# An antibody Fv against a Nitrospirota THAP-type protein

A proline, set just after a loop glycine that linked helical stretches, was the most distinctive residue of this site on a THAP-type domain-containing protein from Nitrospirota. All structures and binding effects described here were predicted by computation, and none was measured in a laboratory.

Target sequence: MHDLTCLIKGCQARVYAPAGTHSICREHFLNFLTWRRRKGPQMFLKYAGMTMEERDPFVAEWANTIRVEEVPTAAVPKS

Starting Fv: VH: QVKLVESGGGVVQPGRSLRLSCEASGFTFDDDHDHWVRQAPGKGLEWVAVISSDGRVKYYADSVKGRFTISRDNSKNTVFMQMDSLRAEDTAVYYCHRGNWDDDYANDYWGQGTLVTVSS VL: DIQMTQSPSTLSASVGDRVTITCRASQSVVEWLAWYQQKAGKAPKLLIYKASNLQSGVPSRFSGSGSETDFTLTISSLQPDDVATYYCQQLYTPPFTFGQGTKVEIK

Folding the sequences together gives this model.
Amino acid sequence: MHDLTCLIKGCQARVYAPAGTHSICREHFLNFLTWRRRKGPQMFLKYAGMTMEERDPFVAEWANTIRVEEVPTAAVPKS
Amino acid sequence: QVKLVESGGGVVQPGRSLRLSCEASGFTFDDDHDHWVRQAPGKGLEWVAVISSDGRVKYYADSVKGRFTISRDNSKNTVFMQMDSLRAEDTAVYYCHRGNWDDDYANDYWGQGTLVTVSS
Amino acid sequence: DIQMTQSPSTLSASVGDRVTITCRASQSVVEWLAWYQQKAGKAPKLLIYKASNLQSGVPSRFSGSGSETDFTLTISSLQPDDVATYYCQQLYTPPFTFGQGTKVEIK
Repeated sequence: MHDLTCLIKGCQARVYAPAGTHSICREHFLNFLTWRRRKGPQMFLKYAGMTMEERDPFVAEWANTIRVEEVPTAAVPKS
Repeated sequence: QVKLVESGGGVVQPGRSLRLSCEASGFTFDDDHDHWVRQAPGKGLEWVAVISSDGRVKYYADSVKGRFTISRDNSKNTVFMQMDSLRAEDTAVYYCHRGNWDDDYANDYWGQGTLVTVSS
Repeated sequence: DIQMTQSPSTLSASVGDRVTITCRASQSVVEWLAWYQQKAGKAPKLLIYKASNLQSGVPSRFSGSGSETDFTLTISSLQPDDVATYYCQQLYTPPFTFGQGTKVEIK
């Protein structure tokens, strides 16, 4: 059984592809691919040859660039 | 400082094979990638293939995919290209190119080129 | 594949002229573009990397600009030593395609 959830916090889209040892949806897959290409050919070629575990730090770096909308709790409206 | 020397070019009939070598001497950088770039007589540059420094990643131009194989032997600091099923349109000077660049610097090393002529 | 189109194909100019060569990519390559100079009978030589960075040892009269799809190589004051063919190459995604070249001559 291979029901996996997208790595991106708050994303509920169906899993499409691996990202390191994690899984991501199609939209985030395309976003991550673009992110890797924009980093340049050195990064792009290096990543392509990595194991899943070697990829995880780069997946984490990319995932930190993804904006997740959150509504602040009661502390925001004080005052 | 880094010197690249290609060898293995020559005249062959269509359908035959050749193996090119590119031997590097001098300091080498761990992250430099190796490319083959060719230039038909009187024509422009055409990118052919790349191999990563550790040999795990290879890409080819569509015109050579399935016929050419790039490889490397890091103990000899040498990159190879096996060229099978050669065609007349493969006639060119073949350069090896070792390079990499980031925001602050670039490495750019070229060999002198080796001529491959495919003629009946 | 990303096609790289250079303009013009041939350029004649006088010593001291400002020379501009353009390179257009069929889709965005961000800034992953290099410019090379090739003199007759010799291997290419890198002039500009990452669109605008001048390679060590290249005269400061050479400069590069642009991003995404439209790139320019400029020679601020053409010298006799600049007679050569110039190529752009995208290094964004394989295959790492070259432009068709621009031959620069002194008239």

Binder residues carry H: for the heavy chain or L: for the light chain, and target residues have no prefix. Numbering is sequential along each chain and follows no antibody scheme.

## CDR-H1, CDR-H2 and CDR-L3

The first design combined H:D31T with H:R56K and was predicted to be neutral against the starting Fv, which remained the current lead. The mutations removed a negative charge from CDR-H1 and exchanged one positive side chain for another in CDR-H2. Neither Fv could be placed reliably on the target, so there were no contacts to compare.

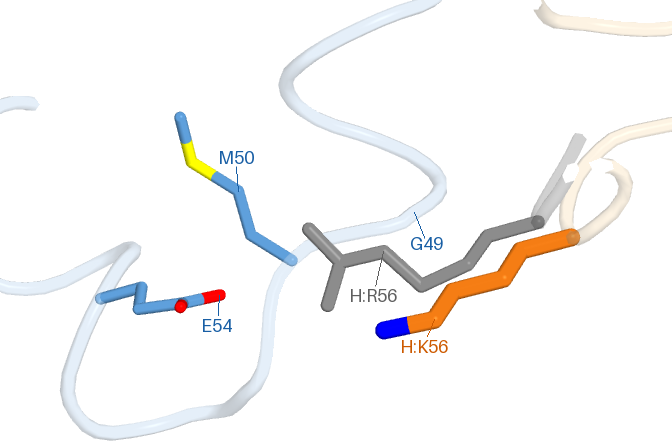
H:R56K is shown near target G49, M50 and E54, with the old side chain gray, the new one orange and the target's residues blue. In every panel, a dashed line is a polar contact in that particular model; some don't hold up in repeat predictions, and the text doesn't count them.

With H:D31L and H:Y59W, predicted affinity was lower than for the current lead. Both mutations added hydrophobic surface, in CDR-H1 and CDR-H2 respectively, but the Fv still had no well-defined position on the target, leaving the decline unexplained.

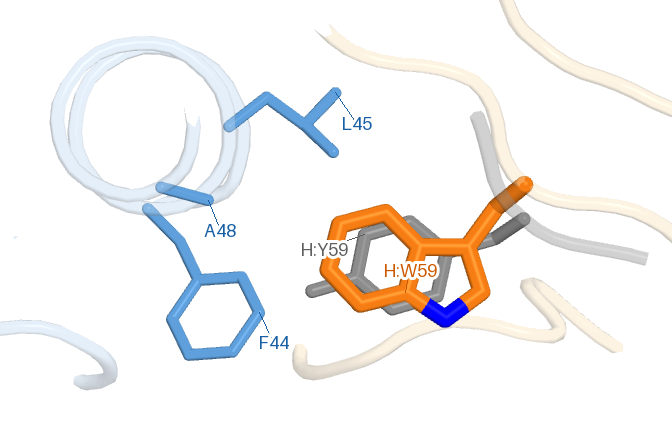
H:Y59W is shown with target F44, L45 and A48.

Pairing H:R56N with L:L91T left predicted binding about the same. Small polar side chains replaced a CDR-H2 arginine and a CDR-L3 leucine, and the binding mode stayed uncertain. The starting Fv was retained.

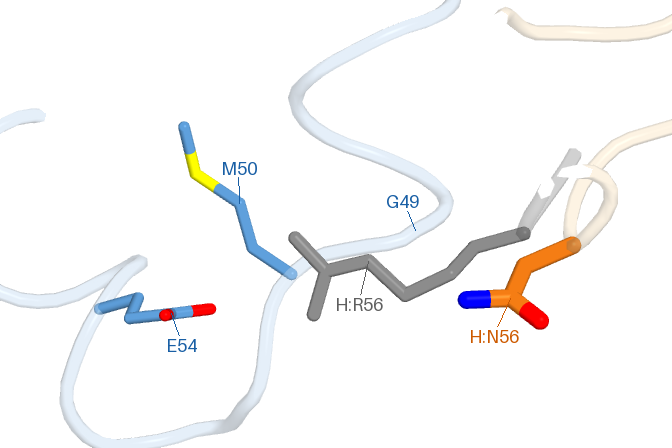
H:R56N appears beside target G49, M50 and E54.

## Around target P41 and L45

A design carrying L:P94L and L:F96Y outperformed the starting Fv in silico and became the current lead. The Fv now had a defined position, with L:Y96 resting against P41 and L:L94 grazing F44 and L45. Replacing proline may have freed the CDR-L3 backbone, while tyrosine offered an aromatic face to the target's proline ring along with an added hydroxyl. The two contributions could not be separated.

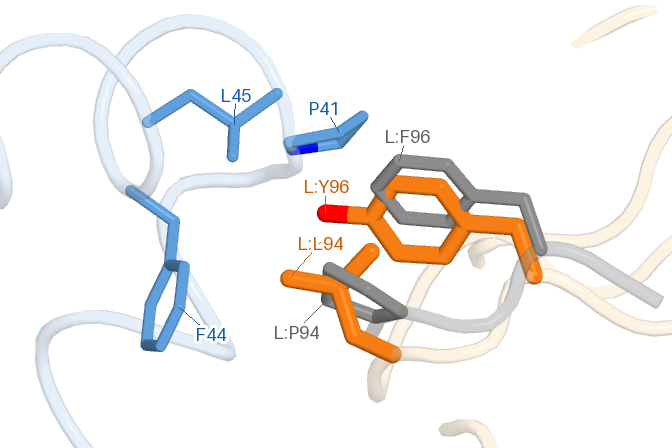
L:F96Y and L:P94L are shown with target P41, F44 and L45.

Adding H:S52A and H:W101Y was predicted to boost binding, and both were carried forward. H:A52 lightly touched L45, where the serine had made no lasting contact, and H:Y101 gave up the tryptophan's packing against P41. Elsewhere, L:W32 gained packing against R38, while H:R56 lost its packing against G49 and its salt bridge to E54. The smaller ring may have let the light chain settle closer, although neither mutation was tested alone.

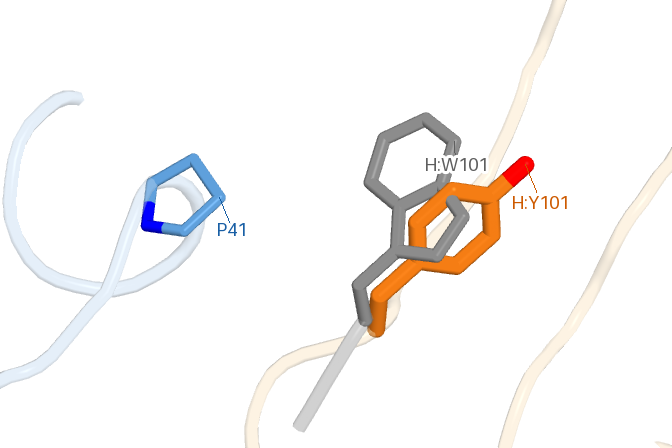
H:W101Y is shown beside target P41.

## The target's R38–P41 turn and its neighbours

Predicted affinity was far lower with H:N100S and L:W32Y, and the design was dropped. H:S100 still lay against Q42, as the asparagine had. L:W32 had covered R38, K39, G40 and P41 while hydrogen bonding to the R38 backbone. Tyrosine kept that bond and added one to the G40 backbone, but no longer covered K39. A new salt bridge from H:D31 to K46 did not compensate, suggesting that the broad indole surface mattered more than extra polar contacts.

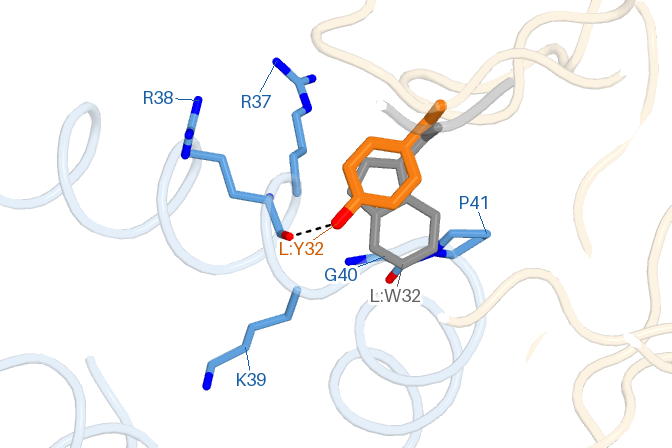
L:W32Y is shown along target R37, R38, K39, G40 and P41.

The combination of H:D31Q and L:L94F was predicted to be deleterious. Phenylalanine packed more fully against F44 and L45 than leucine had, and L:T93 gained a hydrogen bond to R37. However, the hydrogen bond from the H:D31 backbone to Q42 disappeared, as did the bond from H:H33 to the Q42 backbone and the packing of L:W32 against R38. These losses plausibly outweighed the added hydrophobic contact, and the current lead stood.

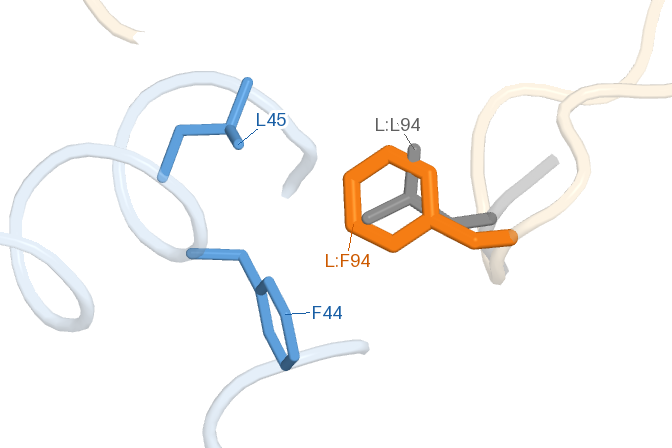
L:L94F appears with target F44 and L45.

H:R56Q together with L:W32Q was predicted to diminish binding sharply, and neither was kept. H:Q56 lost the arginine's hydrogen bond to the G49 backbone. L:Q32 left the turn altogether and only brushed F29, with the Fv in a different orientation. This second setback on replacing L:W32 fitted a role for tryptophan as an anchor, though another mutation had again accompanied it.

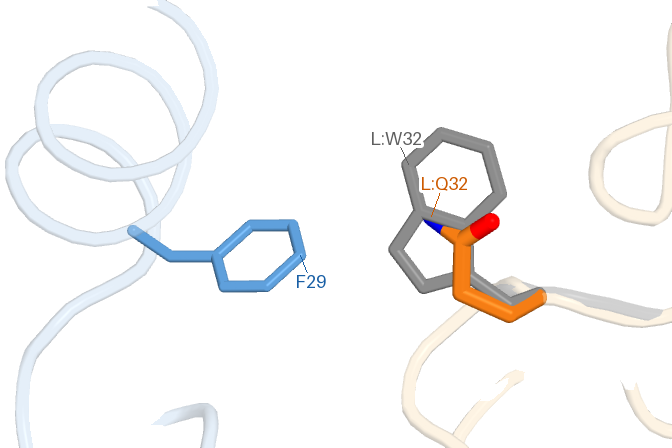
L:W32Q is shown near target F29, with the old binder laid onto the new pose.

A design with H:N100D, H:D103G, L:L91Y and L:Y92F underperformed the current lead in silico by a wide margin and was set aside. H:D100 still met Q42, L:Y91 still met P41, and H:G103, like the aspartate, made no stable contact. L:F92 kept R37 but lost the tyrosine's contact with R38. In addition, L:W32 lost its hydrogen bond to the R38 backbone and L:Y96 came off P41. Salt bridges gained to K46 and E54 apparently could not offset a disturbed light-chain fit around the turn.

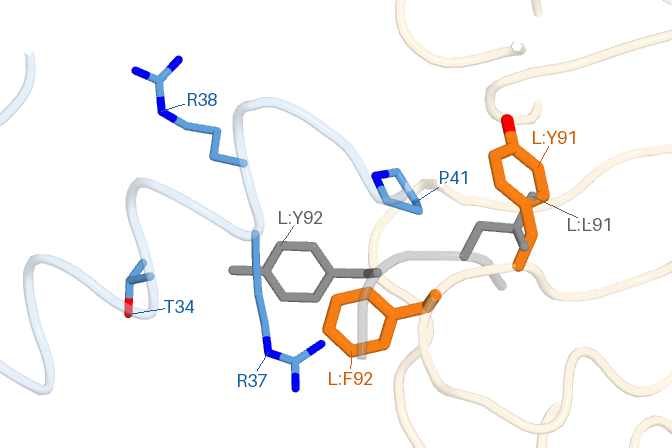
L:Y92F and L:L91Y are shown with target T34, R37, R38 and P41.

The reversions L:L94P and L:Y96F gave much lower predicted affinity, so leucine and tyrosine stayed. L:P94 still grazed F44 but no longer L45, while L:F96 lay against both P41 and L45, and H:V50 lost its contact with L45. Such modest shifts did not explain the size of the drop, which may have reflected the shape of CDR-L3.

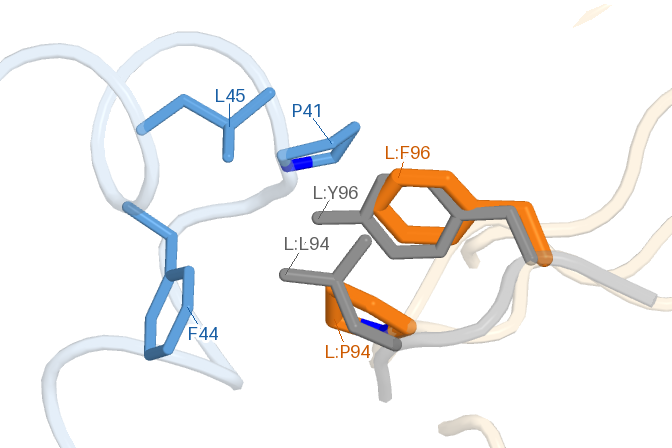
L:Y96F and L:L94P appear beside target P41, F44 and L45.

## The target's R37 and G49 flanks

H:D54S and L:T93I were predicted to be beneficial and entered the current lead. Serine kept the aspartate's contact with G49 without its charge. Isoleucine packed against R37, which threonine had scarcely reached, probably by matching the aliphatic part of the arginine. H:A52 also settled against L45, and H:R56 regained its salt bridge to target E54, perhaps helped by the removal of a nearby negative charge. Either mutation could have driven the gain.

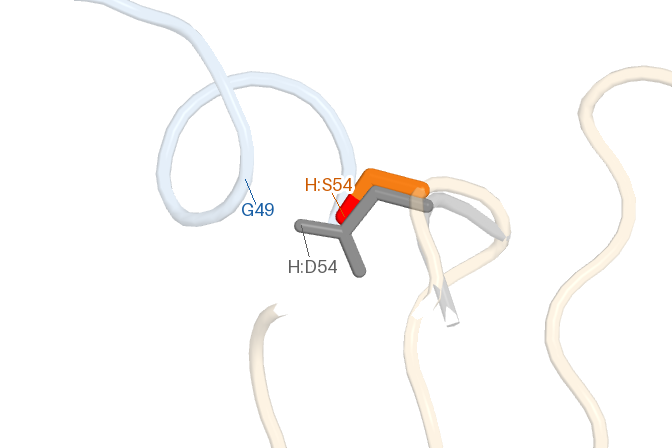
H:D54S is shown beside target G49.

The design with L:V30I and L:L91R underperformed in silico and was not kept. L:I30 lay against R38 as valine had, but L:R91 made only glancing contact with P41, where leucine had packed. A charged side chain seemed a poor partner for the nonpolar proline ring, and a new hydrogen bond from H:D32 to Q42 did not make up the difference.

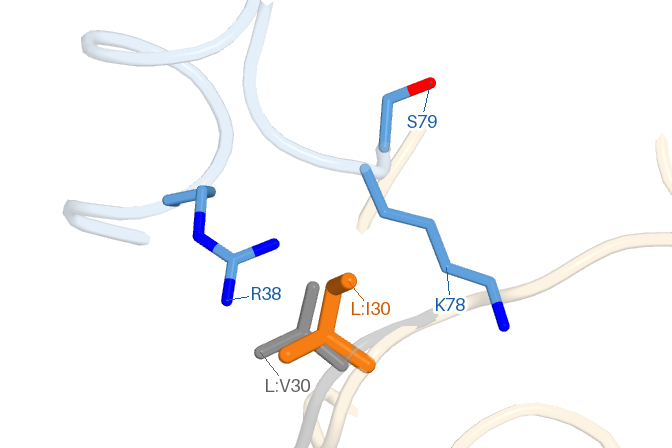
L:V30I is shown with target R38, K78 and S79.

Introducing H:V57L, H:Y59V, L:Y92R and L:I93L was predicted to be strongly deleterious, leaving the current lead in place. H:L57 reached L45 as well as A48, and L:L93 stayed against R37. However, H:V59 lost the tyrosine's contact with L45, and L:R92 traded packing against R37 and R38 for a hydrogen bond from its backbone to R37. Although L:Y96 picked up L45, H:V50 and H:A52 came away from it, and H:S54 left G49. Removing both tyrosines probably loosened both flanks.

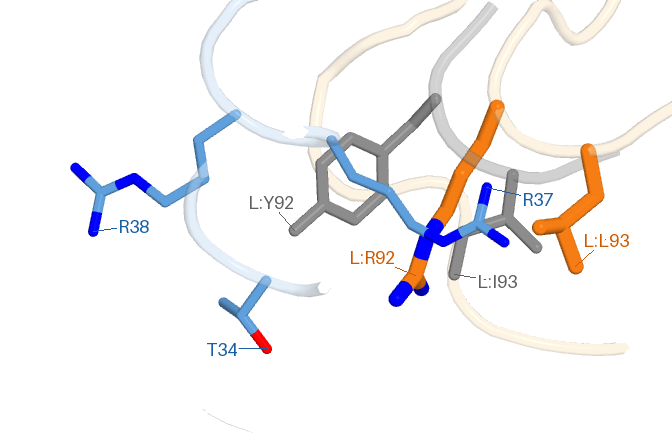
L:Y92R and L:I93L appear with target T34, R37 and R38.

## Target Q42 and R37

Predicted affinity was higher with H:H33N, H:G55P, H:G99T and H:D103S, and this design became the current lead. H:H33 had hydrogen bonded to the Q42 backbone and packed against Q42, L45 and K46. The smaller asparagine hydrogen bonded to Q42 and kept the L45 contact. H:T99 only brushed Q42, as glycine had, while H:P55 and H:S103 made no lasting contact. H:V50 and H:A52 lost their packing against L45, and the H:R56 salt bridge to E54 broke, so contacts alone did not explain the gain. A well-matched amide at Q42, or stiffer loops after the loss of two glycines, might have contributed.

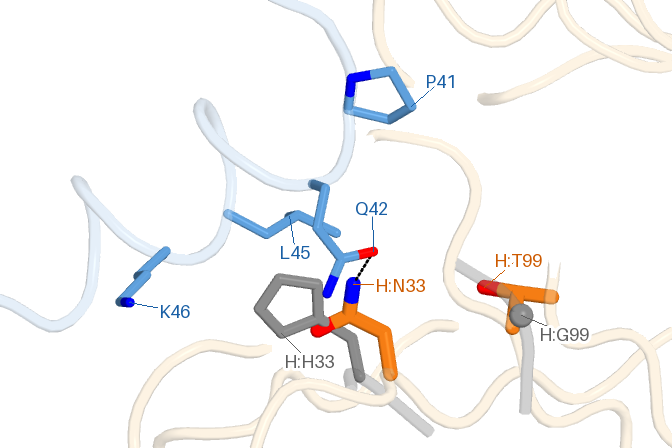
H:H33N and H:G99T are shown with target P41, Q42, L45 and K46.

H:N100S with L:I93D was predicted to be neutral, and the current lead was unchanged. Serine made lighter contact with Q42 than asparagine had, while L:D93 kept the packing against R37 and added a salt bridge to it. H:R56 also gained a hydrogen bond to the M50 backbone. Opposing effects may have cancelled, but the tolerance of H:N100S here pointed to L:W32Y as the likelier cause of that earlier pair's large drop.

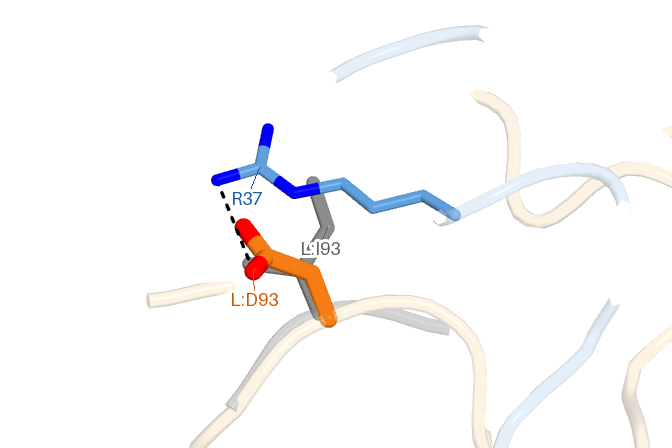
L:I93D is shown beside target R37.

## The whole interface

The best design overall carried H:H33N, H:S52A, H:D54S, H:G55P, H:G99T, H:W101Y, H:D103S, L:T93I, L:P94L and L:F96Y. It far outperformed the starting Fv in silico and had a well-defined predicted interface.

Final Fv: VH: QVKLVESGGGVVQPGRSLRLSCEASGFTFDDDNDHWVRQAPGKGLEWVAVIASSPRVKYYADSVKGRFTISRDNSKNTVFMQMDSLRAEDTAVYYCHRTNYDSDYANDYWGQGTLVTVSS VL: DIQMTQSPSTLSASVGDRVTITCRASQSVVEWLAWYQQKAGKAPKLLIYKASNLQSGVPSRFSGSGSETDFTLTISSLQPDDVATYYCQQLYILPYTFGQGTKVEIK

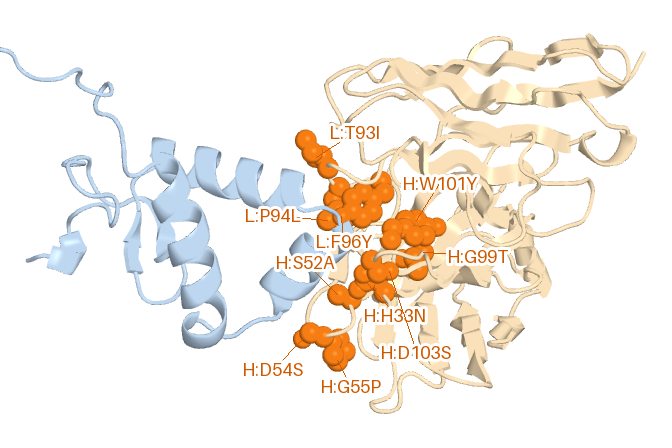
The final complex is shown with the target pale blue, the binder pale orange and the side chains that differ from the start as orange spheres.

The predictions favored aromatic and aliphatic cover over the target's turn. L:W32 spanned K39 to P41 and hydrogen bonded to the R38 backbone, while L:L91 and L:Y96 packed against P41, the tyrosine being favored as a pair with L:L94. R37 and R38 were met by L:V30, L:Y92 and L:I93, and the last of these positions also appeared to accept aspartate. On the heavy chain, the favored arrangement placed polar H:D31, H:N33 and H:N100 around Q42, with H:D31 also pairing with K46, aromatic H:Y59 against L45 and nonpolar H:V57 against A48.

The predictions disfavored designs that shrank L:W32, put a charge or a ring in place of L:L91, restored L:P94 with L:F96, or replaced L:Y92 or H:Y59, although each of these changes was tested only in combination. Extra salt bridges did not rescue designs that lost contacts at the turn, so the predictions favored preserving that fit first.